# Substitutions in a nanobody against a Haemophilus Sel1 repeat protein

The target was a Sel1 repeat family protein from Haemophilus.

Target sequence: MRFTKTLLTTALLGASVFSFQSTAWAIEQQKDFMLKLVPPLAERGDAKAQALLGKMYEEGVGVKQDNVKAVKWYRRAAEQGYADAQLNLGNMYVSGRGVKEDNFEAVKWYRQAAEQGNAKAQFMLGAAYLFGEGVQVNKSLAKEWLGKACDNGEKMGCEYYGKLNRGEL

Starting nanobody sequence, numbered sequentially: EVQLVESGGGVVQPGRSLRLSCAASGFFIYARTMSWVRQAPGKGLEWIGDIYSKDKTNYNPSLKSLVTISRDDSTNTLYLQMNSLRAEDTAIYYCAKKKSNRPGDYDLWGKGTLVTVSS

Co-folded model of the target and the binder:
């Protein structure tokens, strides 16, 4: 669906410049429309919409940036088991944005996302075991989770798995 | 051992560029907010900027055109690029890990690296 408005900017005679401006305007209108759909869907309990709304608040896209609200919406989605929201909520806890920094709580959420196959969460869980962040150091578990992250396409998992396997960590 | 170690400081001529590094050990910098802060002789601490991810930075407005903060999560390293250095940029440069979004709320500091800009 597209909002049709009269394009008033024709500063250049070149079709490519005109097409670029028209395309950029149309993309911006479509983005704005889609962002307006997210809050109502999140309020109705849609987990993906809740995760998107959390991200909108974290980044200040379509709403005023607000880390406390970001955590609120990520938590709702994470409690529904949405792996990307569990990852992002864990990230908020390790950084202390919108919540007090808490590596134990972060590991709790990373584990849930990692068990669902979220590669970034598998990496973060592996890193937690490697450095003792919210868990006791355990290089064997670190290697296992880093390897899973690597297998699922997380390049940093491959790099840290290799370093750990070679005794460089 | 949880630590931050800055490097790359030294004596440089005015107008030159310099890149400082901050190696983190004992924790992973990904998803954490890292900062650069400096202290000129006889002055207080001056915040340079924060970085949360490679695309999310926030700079002191008075320094924004002069500096770029970046990070390499695969090497667990934070960087500060400084351009067109002036004598007033002489300072000890620190990297730090933020505990929260509150100004000045750091829980880990490096020992600093001295940058001297002189003819």
């Amino acid at each position: 669906m597209r909002f049709t408005k009269t394009l008033l900017t024709t500063a250049l005679l070149g079709a490519s410049v005109f097409s670029f401006q028209s395309t950029a305007w149309a993309i911006e209108q479509q983005k704005d429309f889609m962002l307006k759909l997210v809050p109502p869907l999140a309020e109705r309990g849609d987990a993906k919409a809740q995760a998107l709304l959390g991200k909108m608040y974290e980044e200040g896209v379509g709403v005023k940036q607000d880390n406390v609200k970001a955590v609120k919406w990520y938590r709702r989605a994470a409690e529904q088991g949405y792996a990307d929201a569990q990852l992002n909520l864990g990230n908020m806890y390790v950084s202390g944005r919108g919540v007090k920094e808490d590596n134990f709580e972060a590991v709790k959420w990373y584990r849930q996302a990692a068990e669902q196959g979220n590669a970034k969460a598998q990496f973060m869980l592996g890193a937690a075991y490697l450095f003792g962040e919210g868990v006791q150091v355990n290089k064997s578990l670190a290697k296992e989770w880093l390897g899973k992250a690597c297998d699922n396409g997380e390049k940093m998992g491959c790099e840290y798995y290799g370093k750990l396997n070679r005794g460089e960590l | 051992e949880v630590q931050l170690v800055e490097s790359g400081g030294g004596v440089v001529q005015p107008g030159r560029s310099l890149r400082l590094s901050c190696a983190a050990s004992g924790f992973f910098i990904y998803a954490r907010t890292m900062s650069w802060v400096r202290q000129a002789p006889g002055k207080g601490l001056e915040w340079i900027g924060d970085i949360y991810s490679k695309d999310k930075t926030n700079y002191n407005p008075s320094l924004k055109s002069l500096v770029t903060i970046s990070r390499d999560d695969s090497t667990n390293t934070l960087y500060l690029q400084m351009n067109s250095l002036r004598a007033e940029d002489t300072a000890i440069y620190y990297c730090a890990k933020k505990k929260s979004n509150r100004p000045g709320d750091y829980d880990l500091w490096g020992k600093g690296t001295l940058v001297t800009v002189s003819s």

All structures and binding outcomes described here were computed rather than measured.

## Trial 1: G26E

The starting nanobody served as the first baseline. Its Gly26, in CDR1, only grazed target residues Phe131 and Glu133. When binding was modelled for the G26E variant, the result was parity with the baseline. Glutamate made the same marginal contacts as glycine, and the substitution was not kept.

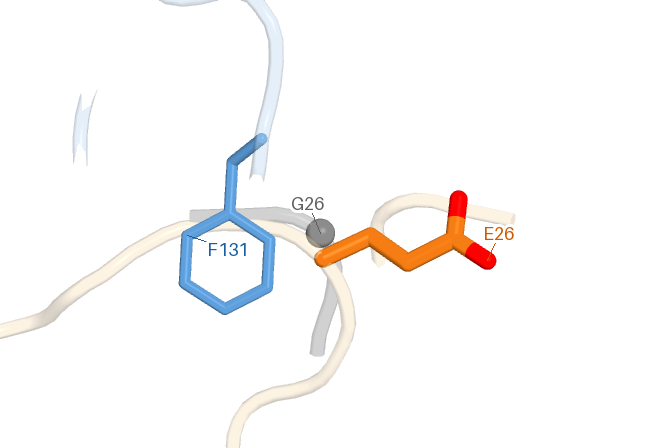
G26E beside target Phe131, with the old residue in gray, the new side chain in orange and the target in blue. In every panel, a dashed line is a polar contact in that particular model; only those that persist from model to model count as bonds in the text.

## Trial 2: F28V

Phe28 in CDR1 lay against target Phe123, Met124, Ala127, Phe131, Met156 and Tyr160, and its backbone formed a hydrogen bond to target Glu133. The model suggested that F28V left affinity far higher than before, and the variant became the baseline.

Valine retained only the contacts with Phe123, Met124, Ala127 and Tyr160. However, binder Tyr30 gained a hydrogen bond to target Asn91 and packing against target Lys120 and Met156. The smaller side chain probably fitted this hydrophobic helical surface better, allowing the neighboring part of the loop to settle.

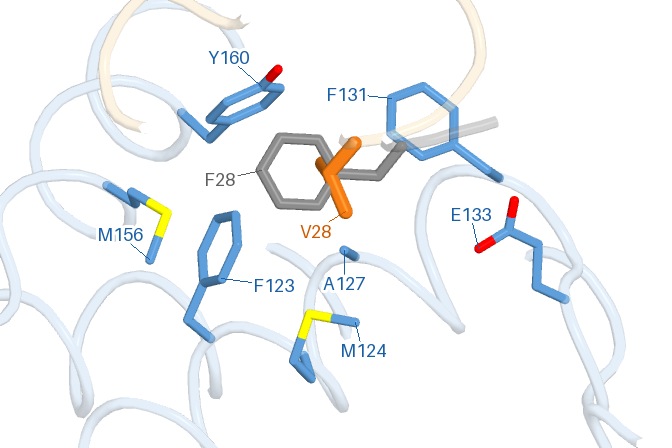
F28V among target Phe123, Met124, Ala127, Phe131, Glu133, Met156 and Tyr160.

## Trial 3: D107N

Asp107 in CDR3 placed its negative charge near that of target Glu101. As a variant of the baseline, D107N was predicted to be an equally effective binder. Asparagine replaced the like-charge pairing with a hydrogen bond to Glu101, but the repulsion had apparently cost little. Asp107 was retained.

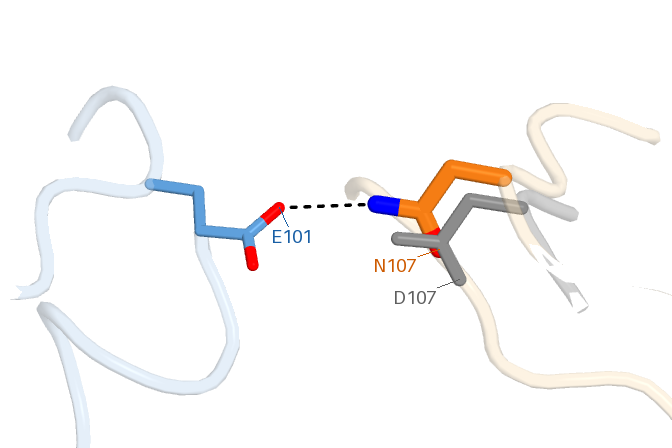
D107N beside target Glu101.

## Trial 4: V28Q

Val28 in CDR1 rested on target Phe123, Met124, Ala127 and Tyr160. Computed binding after V28Q was far worse than that of the baseline, so valine stayed.

Glutamine packed against Phe123 alone. Binder Tyr30 lost its contacts with target Asn91 and Lys120, and binder framework residue Asn76 lost a hydrogen bond to target Tyr160. A longer, polar side chain was probably ill suited to this nonpolar patch and unsettled the contacts around it.

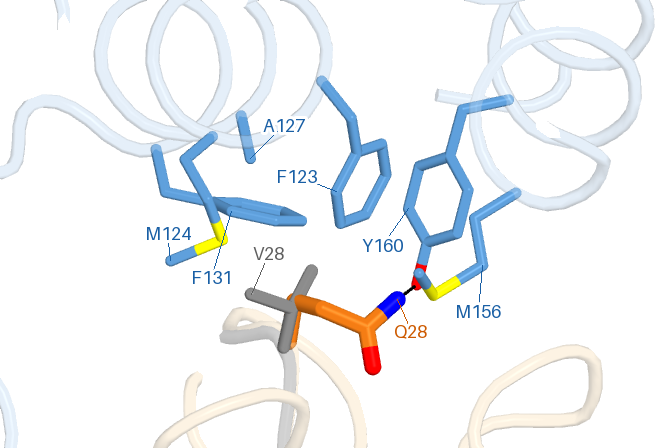
V28Q among target Phe123, Met124, Ala127, Phe131, Met156 and Tyr160.

## Trial 5: D107S

Binder Asp107, still close to target Glu101, was next changed to serine. D107S appeared to leave predicted affinity where it was, and it was not adopted. Serine made no persistent target contact, and the hydrogen bond from binder Tyr30 to target Asn91 disappeared. Neither that bond nor the charge at position 107 seemed decisive, although small opposing effects could have cancelled.

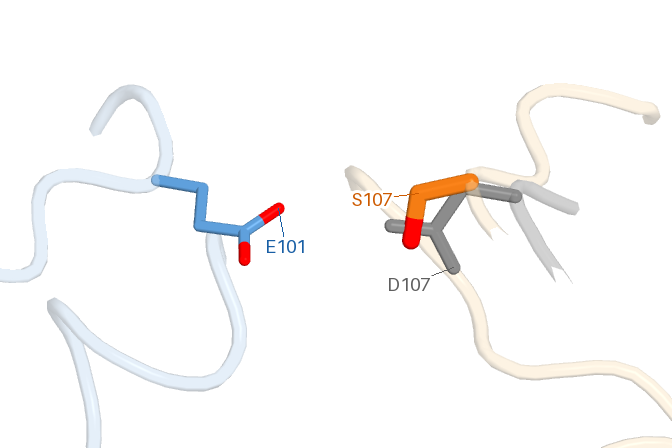
D107S beside target Glu101.

## Trial 6: Y30R

Tyr30 in CDR1 formed a hydrogen bond to target Asn91 and lay against target Lys120, Met124 and Met156. When binding was computed for Y30R, the result was a loss relative to the baseline, and tyrosine was kept.

Arginine contacted target Phe123, Met124 and Met156 and formed a salt bridge with target Glu154. The Asn91 and Lys120 contacts were lost, as was the bond from binder Asn76 to target Tyr160. The new ion pair apparently could not make up for the fit of an aromatic ring against the methionines.

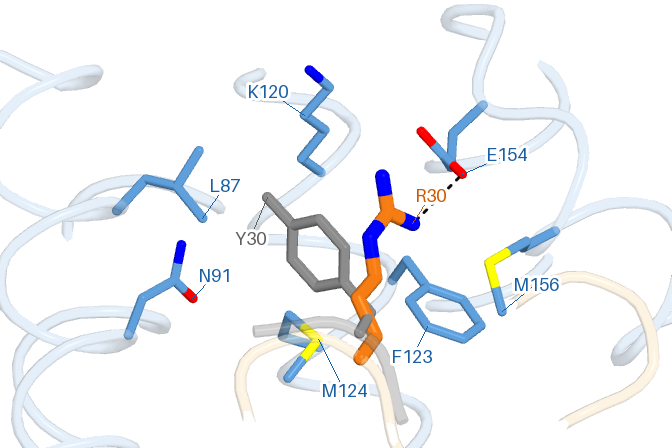
Y30R among target Leu87, Asn91, Lys120, Phe123, Met124, Glu154 and Met156.

## Trial 7: Y52H

Tyr52 in CDR2 leaned against Arg97 in a target loop. According to the model, Y52H left affinity unchanged. Histidine preserved the contact, suggesting that either flat ring could lie against the arginine. The baseline kept Tyr52.

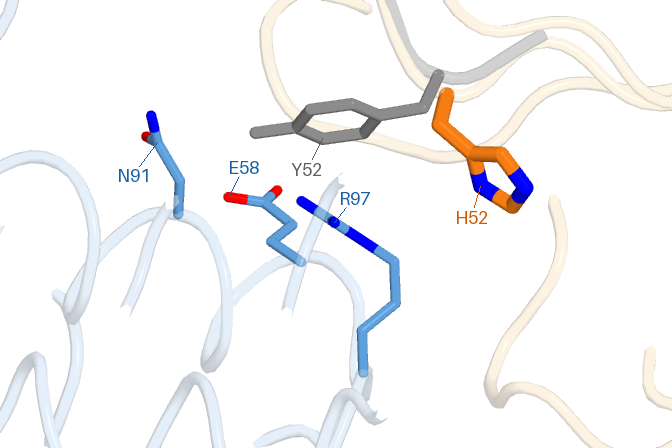
Y52H with target Glu58, Asn91 and Arg97.

## Trial 8: T33I

Thr33 in CDR1 made only glancing contact with target Arg97. The T33I variant was predicted to be a stronger binder than the baseline, and the substitution was carried forward with F28V.

Isoleucine packed against Arg97, while Lys56 in CDR2 lost its packing against target Glu59. Threonine and isoleucine are both beta-branched, so the gain may have come from exchanging a hydroxyl for a nonpolar group, rather than from the closer contact itself.

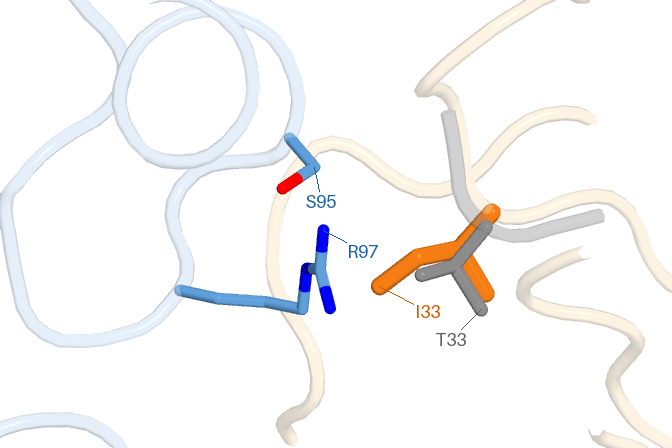
T33I beside target Ser95 and Arg97.

## Trial 9: R32M

Arg32 in CDR1 formed a salt bridge with target Glu133. Modelled binding after R32M was worse than that of the baseline, and arginine remained.

Methionine lay against target Val94 but had no charge to offer Glu133. Binder Tyr52 also lost its packing against target Arg97, and binder Lys97 lost its salt bridge with target Glu101. Arg32 probably both supplied an ion pair and helped hold the binder in position for other contacts.

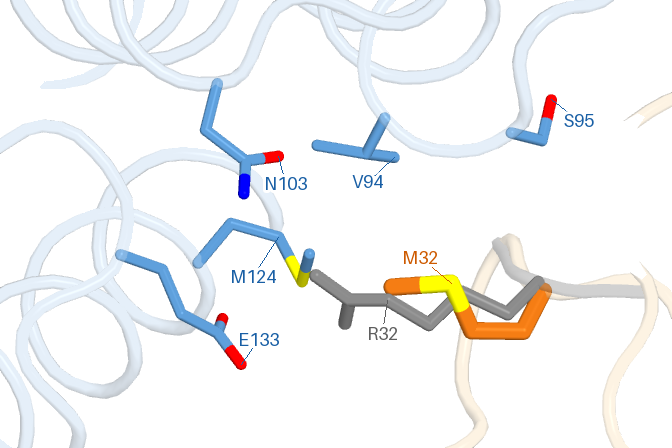
R32M among target Val94, Ser95, Asn103, Met124 and Glu133.

## Trial 10: N101D

Asn101 in the binder's CDR3 rested against target Arg97. N101D seemed to leave predicted affinity higher, and it joined F28V and T33I in the baseline.

Aspartate kept the packing and added a hydrogen bond to target Asn67. Because the two side chains are nearly the same size, that bond was a likely source of the gain, perhaps helped by placing a negative charge near the arginine.

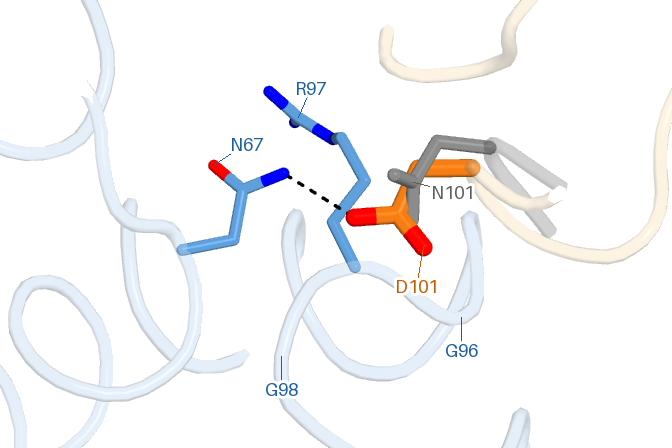
N101D with target Asn67, Gly96, Arg97 and Gly98.

## Trial 11: F27L

Phe27 in CDR1 lightly brushed target Phe131 and Glu133. Modelling the binding of F27L gave parity with the baseline, which was left unchanged. Leucine skimmed the same residues and also target Tyr160. Neither side chain packed firmly against the target, which probably explained the tolerance.

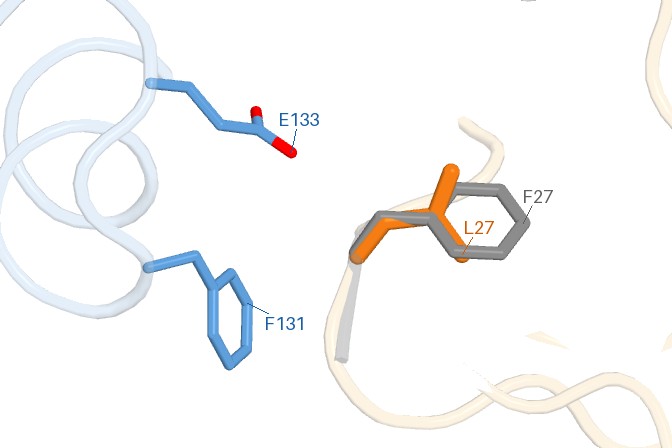
F27L beside target Phe131 and Glu133.

## Trial 12: I33V

Ile33 in CDR1 packed against target Arg97. The model suggested that shortening it through I33V left affinity about where it was, and isoleucine was retained.

Valine scarcely reached Arg97. Elsewhere, binder Lys56 gained a hydrogen bond to the backbone of target Glu58, while binder Asp101 gained packing against target Asn67 and a hydrogen bond to the backbone of target Gly98. These contacts may have compensated, or a nonpolar branched residue may have been all that position 33 needed.

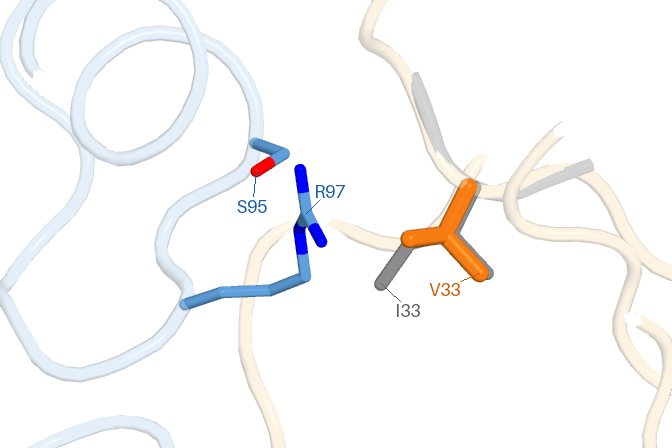
I33V beside target Ser95 and Arg97.

## Trial 13: G26F

Binder Gly26 remained at the fringe of target Phe131 and Glu133. As a variant of the baseline, G26F was computed to bind about equally well. The new ring packed against Phe131, but this peripheral contact apparently added little, and it was not carried forward.

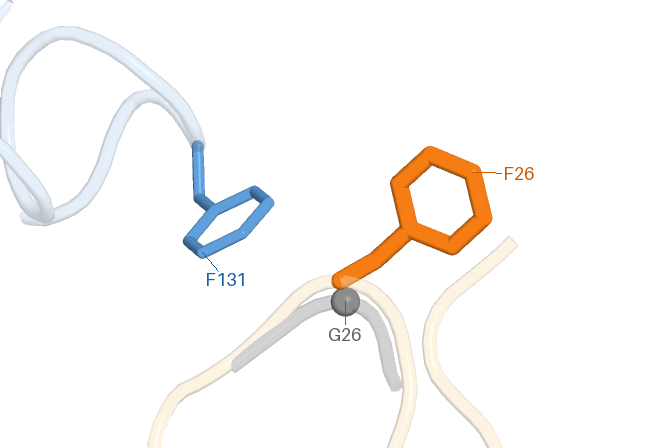
G26F beside target Phe131.

## Trial 14: K97Y

Lys97 in the binder's CDR3 formed a salt bridge with Glu101 in a target loop. Predicted binding after K97Y was worse than that of the baseline, so lysine was kept. Tyrosine made only faint contact with target Val94. The likely cause of the loss was the removal of an ion pair with no substantial packing in return.

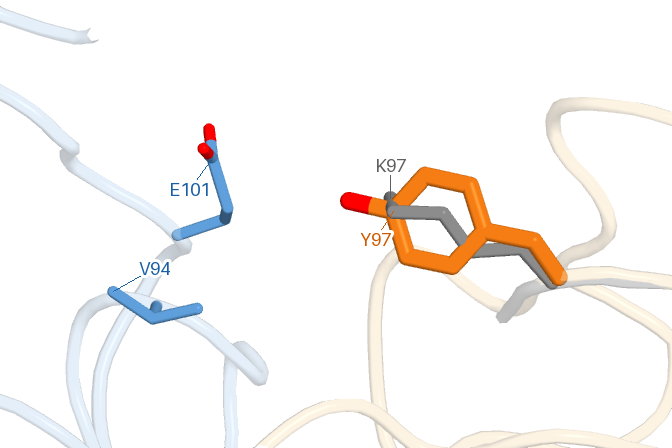
K97Y with target Val94 and Glu101.

## Trial 15: G26R

Binder Gly26, with its slight contacts to target Phe131 and Glu133, was changed to arginine. G26R seemed to leave computed affinity where it was, and glycine stayed. Arginine lay against Phe131 without forming a salt bridge to Glu133. Acidic, aromatic and basic replacements had all fared alike, suggesting that this position contributed little.

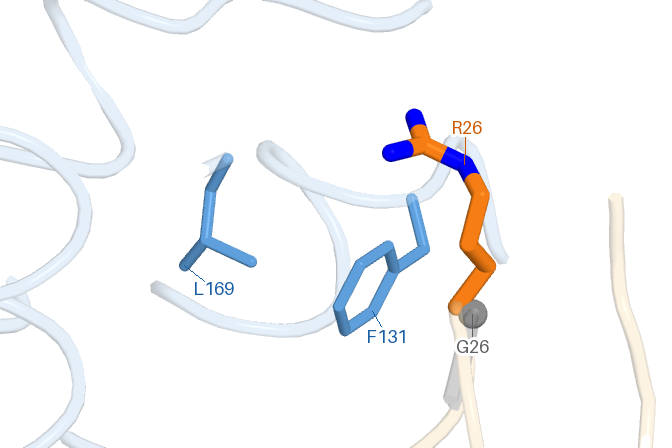
G26R with target Phe131 and Leu169.

## The F28V/T33I/N101D variant

The best design of the series carried F28V/T33I/N101D. Its predicted binding was far better than that of the starting nanobody, and its interface was modelled with confidence.

Final sequence: EVQLVESGGGVVQPGRSLRLSCAASGFVIYARIMSWVRQAPGKGLEWIGDIYSKDKTNYNPSLKSLVTISRDDSTNTLYLQMNSLRAEDTAIYYCAKKKSDRPGDYDLWGKGTLVTVSS

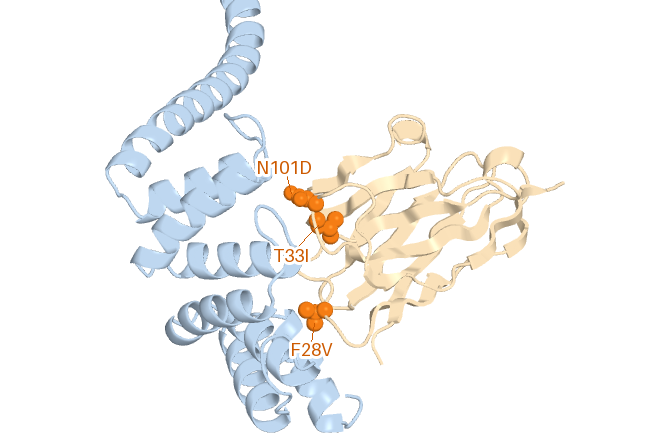
The whole complex, with the target in pale blue, the binder in pale orange and the F28V/T33I/N101D side chains as orange spheres.

## What the predictions favored

The largest predicted effects arose at binder position 28, where the patch of target Phe123, Met124, Ala127 and Tyr160 favored compact, nonpolar valine over bulky phenylalanine or polar glutamine. Nearby, binder position 30 favored aromatic tyrosine over arginine, even though arginine formed a salt bridge.

Around target Arg97, the predictions favored a nonpolar branched residue, isoleucine or valine, at binder position 33, and an aspartate at binder position 101 that could bond to target Asn67. Either tyrosine or histidine served at binder position 52. They also favored keeping two positive charges, binder Arg32 opposite target Glu133 and binder Lys97 opposite target Glu101.

Binder positions 26, 27 and 107 tolerated every replacement tried but offered no predicted gain. The changes to avoid, on these predictions, were added bulk or polarity at position 28, exchange of the ring at position 30 for a flexible charged chain, and neutral replacements that broke either salt bridge.